# An antibody Fv against a Lactobacillaceae tautomerase

Target tautomerase: MPLLRFDLYKAGWEDKSRVKQLLDLSYEVMRETFGAPEGDRYQIVSYHEPEDFIMADTGLGFTRTNQFISLSVRTRPRTTEQKENFYRELVARIHSDLGIDPQDVMINLVSNTDEDWSFGLGKAQFLTGDL

Starting Fv: VH: QVQLTESGPGLVAPSQSLSITCTVSGFSLTTSRVHWVRQPPGKGLEWLVVILSSGNKHYNSALKSRLSISKDNSKSQVFLKMNSLQTDDTAMYYCARDVALSYWGQGTTLTVSS VL: DIELTQSPATLSVTPGDSVSLSCRASQSVNFLLHWYQQKSHESPRLLIKYADLRMSGIPSRFSGSGSGTDFTLSINSVETEDFGMYFCQQAYNNPQTFGGGTKLEIK

Backbone model:
Amino acid sequence: MPLLRFDLYKAGWEDKSRVKQLLDLSYEVMRETFGAPEGDRYQIVSYHEPEDFIMADTGLGFTRTNQFISLSVRTRPRTTEQKENFYRELVARIHSDLGIDPQDVMINLVSNTDEDWSFGLGKAQFLTGDL
Amino acid sequence: QVQLTESGPGLVAPSQSLSITCTVSGFSLTTSRVHWVRQPPGKGLEWLVVILSSGNKHYNSALKSRLSISKDNSKSQVFLKMNSLQTDDTAMYYCARDVALSYWGQGTTLTVSS
Amino acid sequence: DIELTQSPATLSVTPGDSVSLSCRASQSVNFLLHWYQQKSHESPRLLIKYADLRMSGIPSRFSGSGSGTDFTLSINSVETEDFGMYFCQQAYNNPQTFGGGTKLEIK
């Protein structure tokens, strides 16, 4: 049940068909690398003006553009190998399909556990056996 | 299981056109990209073209005027057409899948000869 | 076009030797560099994707390293089944391009 949040510059992402491509390819990569069932798709997009979205180069010498993508992933634990494969596959697909430079993609992954999820009804469905 | 299979005419005369088909199974053309790559006898590999899952295409610019690629998602087929064949187009033609070419067909030989 | 230069062109070794194959790009390809093995009369087989990620089923004696313009495929303790051609490929810019190959052969 990975939850994906995309934070984008509004000016760089006015073409909503490109946003759809980003969401579709990200879902495909997430399934392939994390082994999620088909249809297990949770994605949120937020658009920002430059004064509300300040992304440094982390001291690595990157050149960021208005095509920048900040991806936050919340999921139950994955192995280091799965995470590294996810980072590389996703950035490769974003580059090949959308023409976005790898320097414009930042990924942060947060692992949580069964008790940290409630999908509705005020229940922790991973604990109740519903999931 | 993922499988790609090329089929083509084998022998074609110069100035004629090539039409070869990549038939795929174990995955959908709506979610995967397919490339064509060729290898002349005893030589290295040359990338020709890719068709993305979206249907967008990128061609080797040196060959673009002679190449076309298309697909039929429902038939799980990708089609390569090359016009104005010359003897130096003689090669093994492969289709392959993904950004890193993780799955390859067995190839089909094209010989361009009078 | 991005030119990939592989060296050496031929590498003659005895089984058990450790070797390194070089691939140098004419401009940065970031991490989008892949390594393939091709044996006689076979399709290429992807060994290492994205510079350093070994494919499932590839023996651990194979490893990749590098980024940008300089890349290395290392084979620790070559086995007899490892002899054949090795190609690098960049997928950073179109047209995608392959190196000229390194032949790994028995000494």

The site is largely helical, spanning E84 to D97 with Q21, E28 and E32 nearby, and extends to loop residues D101 and P102. Fv residues are labelled VH or VL and numbered sequentially along each chain; unlabelled residues belong to the target. All structures and binding outcomes are in silico predictions from a model's interface score, not measurements. Each mutant is built on, and compared with, the baseline, the best design so far.

## Contacts along the helix and its adjoining loop

The first mutant, VH R33→H with VL Y50→N, ranks far worse. No reliable pose emerges. In the baseline, the arginine forms a salt bridge with D97 and a hydrogen bond to S96, though close to the like-charged R93. The tyrosine packs against R88, E89 and A92. Both replacements are shorter, and either could be responsible.

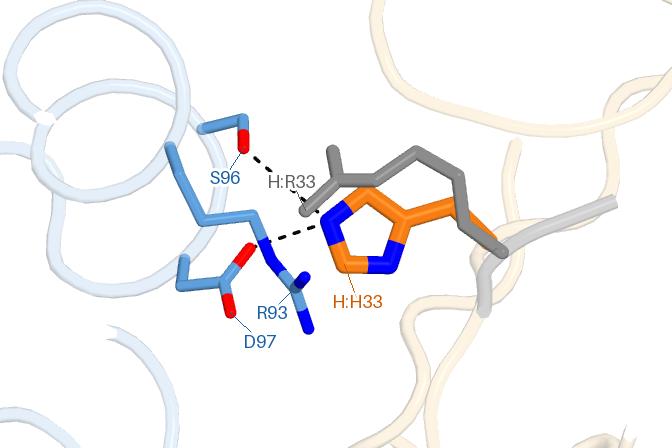
VH R33→H beside R93, S96 and D97, with the old side chain gray, the new one orange and target residues blue. Only one of the repeated predictions is pictured each time, with dashes for its possible hydrogen bonds; the description keeps to bonds found in a majority of the models.

With VL F31→Y and VL Y92→F, predicted affinity falls. The hydroxyl added at VL 31 accompanies new hydrogen bonds to the backbone of R88 and A92, while removing the one at VL 92 costs the bond to D101. Both rings leave P102, and VL L32 leaves H95. The new bonds, including one from VH S53 to E28, apparently cannot offset these losses.

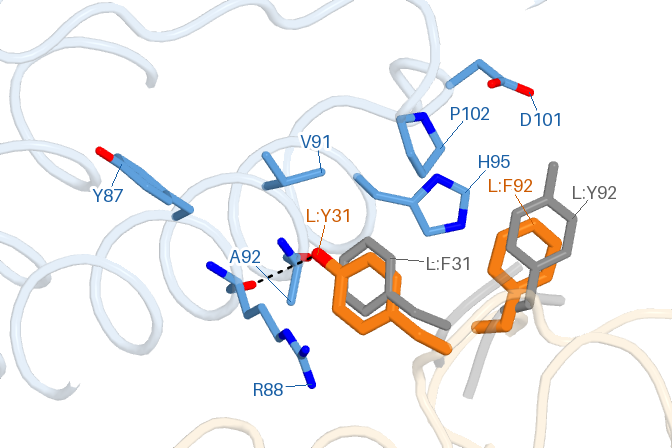
VL F31→Y and VL Y92→F near R88, A92, H95, D101 and P102.

VL F31→D plus VL Y92→H is far inferior by the score. The complex cannot be placed with confidence. Aspartate plausibly suits the nonpolar V91 and P102 poorly, and histidine may be too short to reach D101.

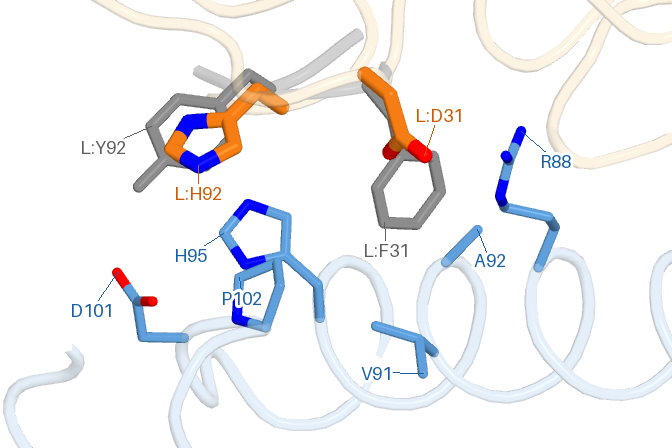
VL F31→D and VL Y92→H laid onto the baseline pose, near V91, H95, D101 and P102.

The modelled interface deteriorates sharply under VL D52→Q and VL Y92→R. With the pose uncertain, only the old contacts offer clues: neutral glutamine cannot keep the aspartate's salt bridge to R88, and arginine removes the ring lying on H95 and P102.

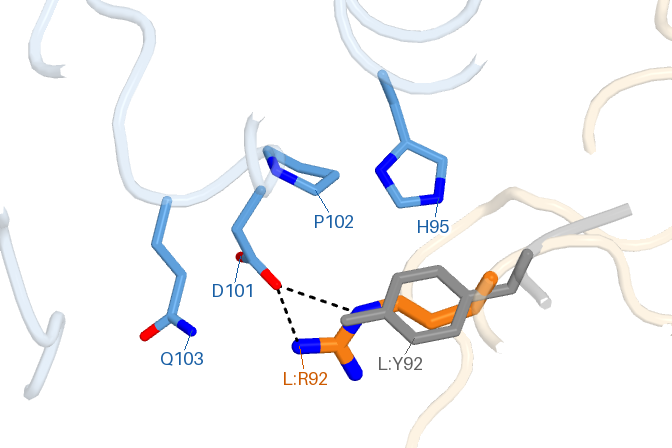
VL Y92→R beside H95, D101 and P102.

Combining VL F31→L with VL Y50→N gives what is expected to be a much weaker binder. It has no dependable pose. Both original rings rest against R88, and smaller side chains probably cover this part of the helix less well.

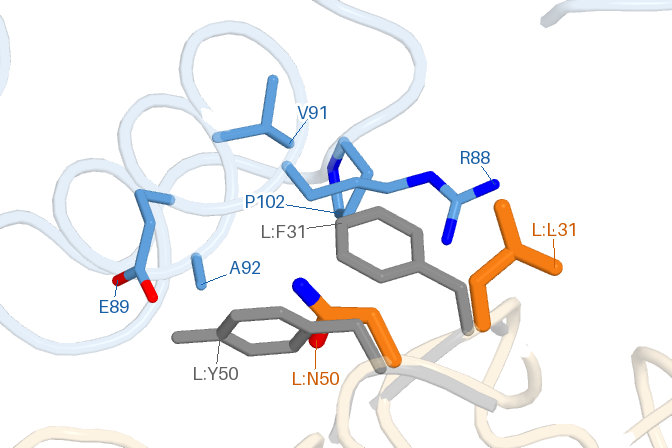
VL F31→L and VL Y50→N laid onto the baseline pose, near R88, E89, V91 and A92.

VL L32→I together with VL Y50→R ranks far worse. Again the binding mode is unresolved. Isoleucine branches nearer the backbone and may fit A92 and H95 less well than leucine. Arginine could pair with E89, but would also bring positive charge beside R88.

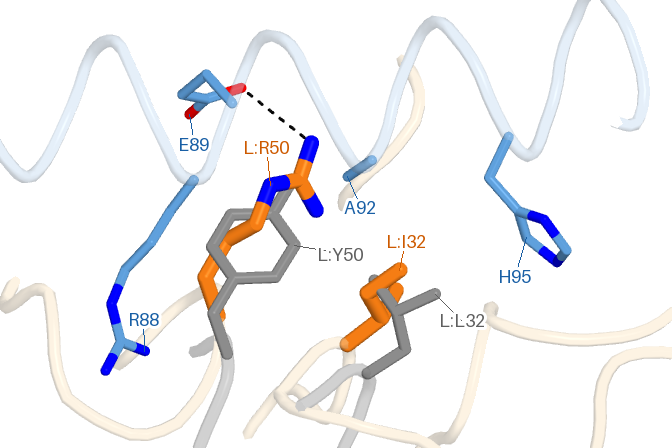
VL L32→I and VL Y50→R near R88, E89, A92 and H95.

For VL F31→Y with VL Y92→R, predicted affinity drops steeply. The model settles on no credible arrangement. This mutant differs from the second only in having arginine instead of phenylalanine at VL 92, which suggests that a ring against H95 matters more than a possible charge pair with D101.

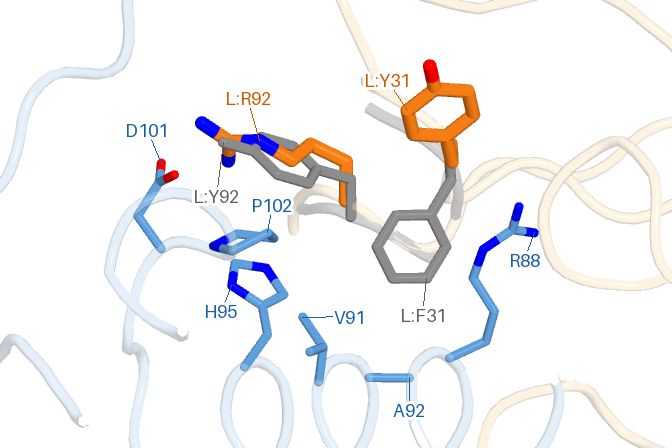
VL F31→Y and VL Y92→R laid onto the baseline pose, near V91, H95, D101 and P102.

## CDR-H2 and the light-chain loops

With VH N56→Q and VL Y50→F, the modelled interface improves, and both mutations enter the baseline. The asparagine only grazes Q21, whereas the longer glutamine hydrogen-bonds to it. Phenylalanine gives up the tyrosine's hydrogen bond to E89 but keeps the packing on R88, E89 and A92 and the backbone hydrogen bond to R88. The hydroxyl thus seems dispensable, although the gain cannot be assigned to either mutation alone.

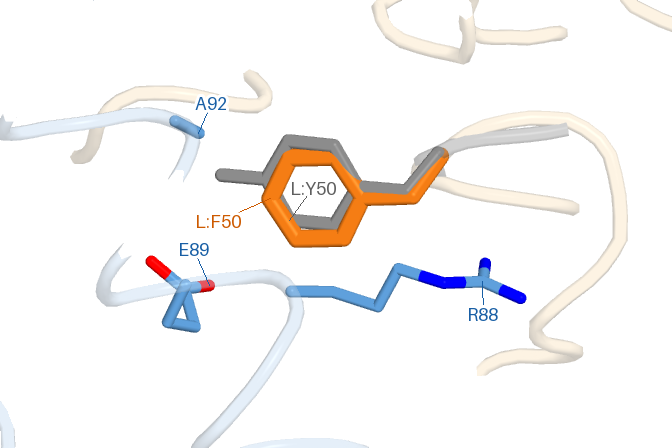
VL Y50→F against R88, E89 and A92.

VL L53→P with VL Y92→R is far inferior to this new baseline by the score. No trustworthy pose is found. Proline replaces a leucine packed on R88 and may distort CDR-L2, while arginine once more removes the ring from H95.

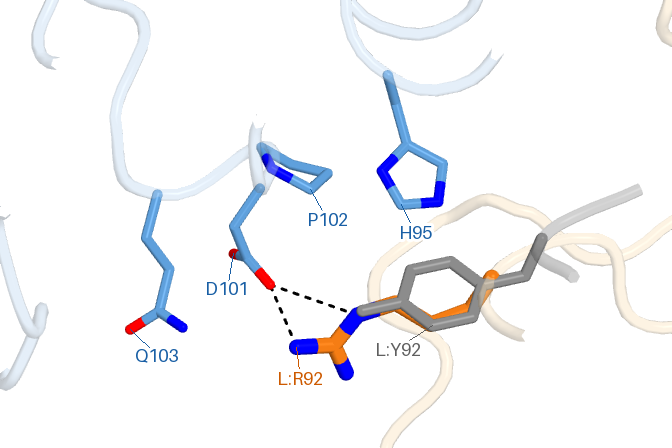
VL Y92→R next to H95, D101 and P102.

Pairing VH T31→A with VL L32→Y lowers predicted affinity greatly. The alanine packs on R31, which the threonine only brushes. The tyrosine reaches V91, A92 and P102 but loses the leucine's contact with H95. Meanwhile VL N30 leaves P102 and VL F31 leaves V91, so the larger ring may be displacing its neighbours.

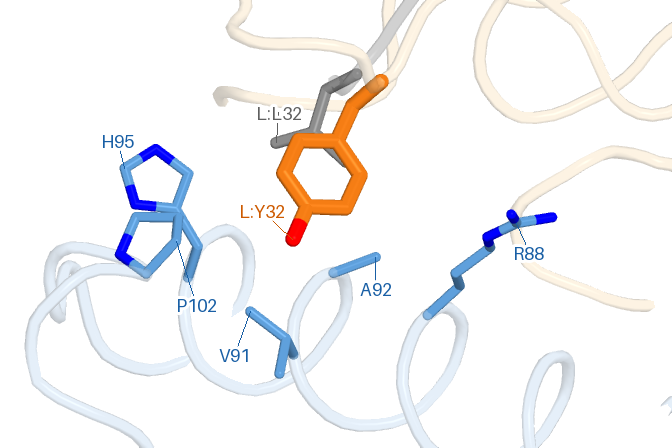
VL L32→Y among R88, V91, A92, H95 and P102.

## Heavy-chain contacts and the surrounding light chain

The mutant carrying VH R33→Q and VL A91→S is expected to be a stronger binder and becomes the baseline. Glutamine gives up the salt bridge, yet hydrogen-bonds to both S96 and D97 without placing positive charge near R93. VH T31 gains a backbone hydrogen bond to R93, and VH V99 gains packing on A92. Relief of repulsion is a plausible reason. However, the serine, which lightly touches H95 where alanine has no steady contact, may also contribute.

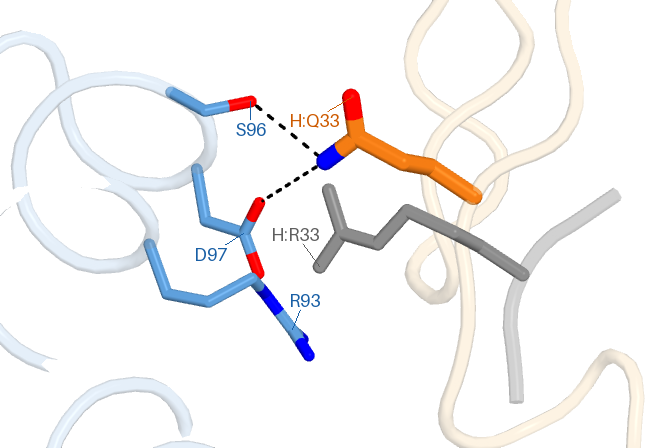
VH R33→Q beside R93, S96 and D97.

VL F31→L and VL F50→R together rank far worse. The pose becomes unreliable. As in the fifth mutant, both rings around R88 are gone, and arginine may additionally repel that residue.

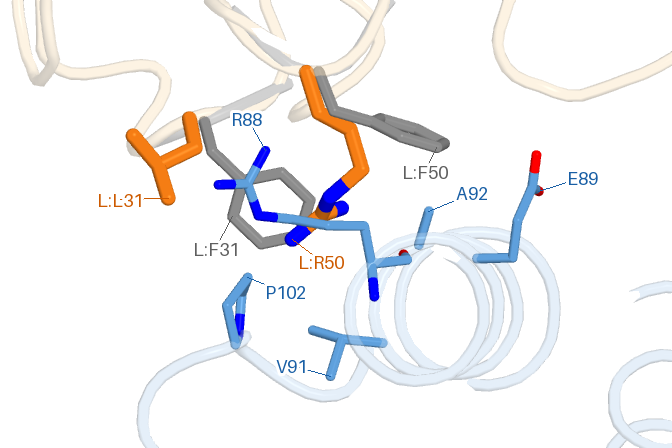
VL F31→L and VL F50→R laid onto the baseline pose, near R88, E89, V91 and A92.

After VH D98→G and VL M55→E, predicted affinity is essentially unchanged, and neither mutation is kept. Neither position holds a steady contact with the target before or after, which probably explains the indifference.

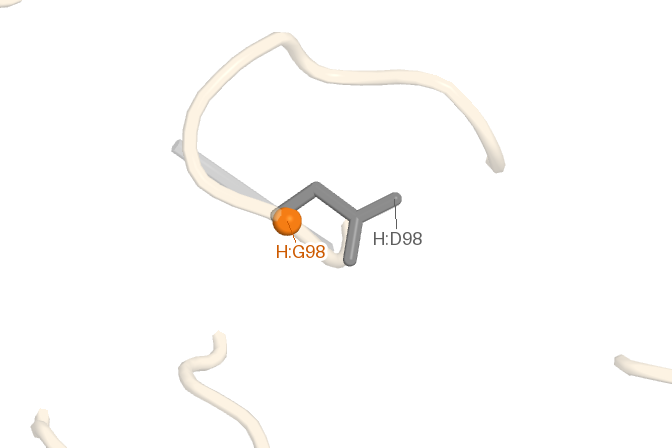
VH D98→G, with no target residue close enough to be drawn.

VH S53→R with VH V99→W makes the modelled interface deteriorate severely. The resulting geometry is uncertain. The serine sits at the edge of R93 and D97, and the valine packs on A92 and R93. Two much larger side chains may crowd the helix, with arginine also returning positive charge to the vicinity of R93.

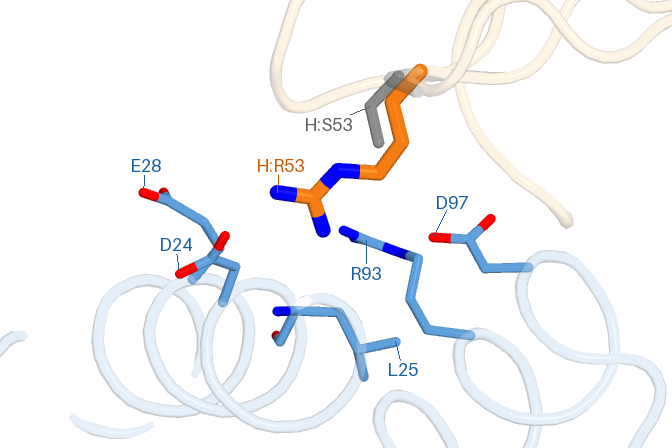
VH S53→R near E28, R93 and D97.

VH Q56→L plus VL K49→Q is expected to bind far more weakly. In this baseline VH Q56 only skims D97, and leucine makes no steady contact. The framework lysine forms a salt bridge with E89, which its glutamine replacement scarcely reaches. Losing that charge pair is the likelier cause, though the two mutations are not tested separately.

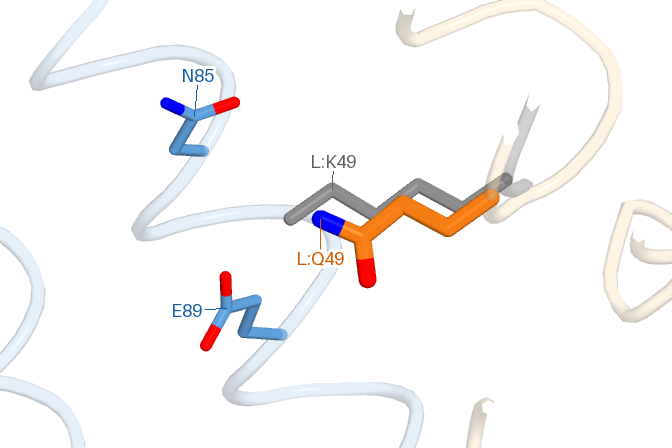
VL K49→Q beside N85 and E89.

## The resulting interface

The best design carries VH R33→Q, VH N56→Q, VL Y50→F and VL A91→S. It ranks far better than the start, and its interface is predicted with confidence.

Final Fv: VH: QVQLTESGPGLVAPSQSLSITCTVSGFSLTTSQVHWVRQPPGKGLEWLVVILSSGQKHYNSALKSRLSISKDNSKSQVFLKMNSLQTDDTAMYYCARDVALSYWGQGTTLTVSS VL: DIELTQSPATLSVTPGDSVSLSCRASQSVNFLLHWYQQKSHESPRLLIKFADLRMSGIPSRFSGSGSGTDFTLSINSVETEDFGMYFCQQSYNNPQTFGGGTKLEIK

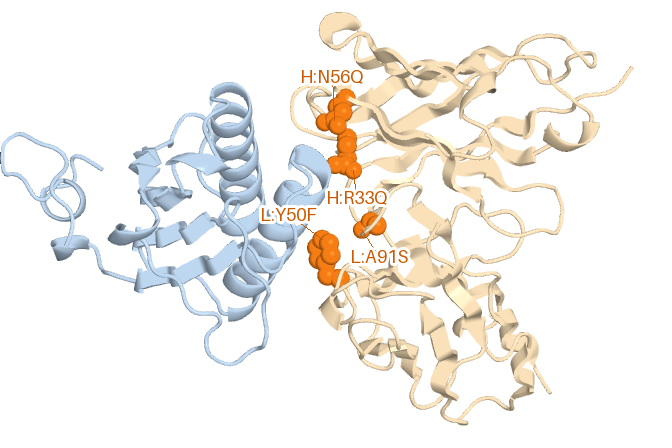
The whole final complex, with the target pale blue, the Fv pale orange and side chains differing from the start as orange spheres.

Because mutations come in pairs, preferences at single positions remain inferences. The predictions favor three aromatic residues in the light chain: phenylalanine at VL 31 on R88, V91 and P102; phenylalanine at VL 50 on R88, E89 and A92; and tyrosine at VL 92, packing on H95 and hydrogen-bonding to D101. Leucines at VL 32 and VL 53 complete the packing, flanked by salt bridges from VL K49 to E89 and VL D52 to R88.

In the heavy chain, they favor neutral, polar glutamine at VH 33 facing S96 and D97, with compact VH T31 and VH V99 against R93. They disfavor replacing the rings with nonaromatic or charged residues, neutralizing the light-chain salt bridges, adding bulk at VL 32 or VH 99, and placing arginine near R88 or R93.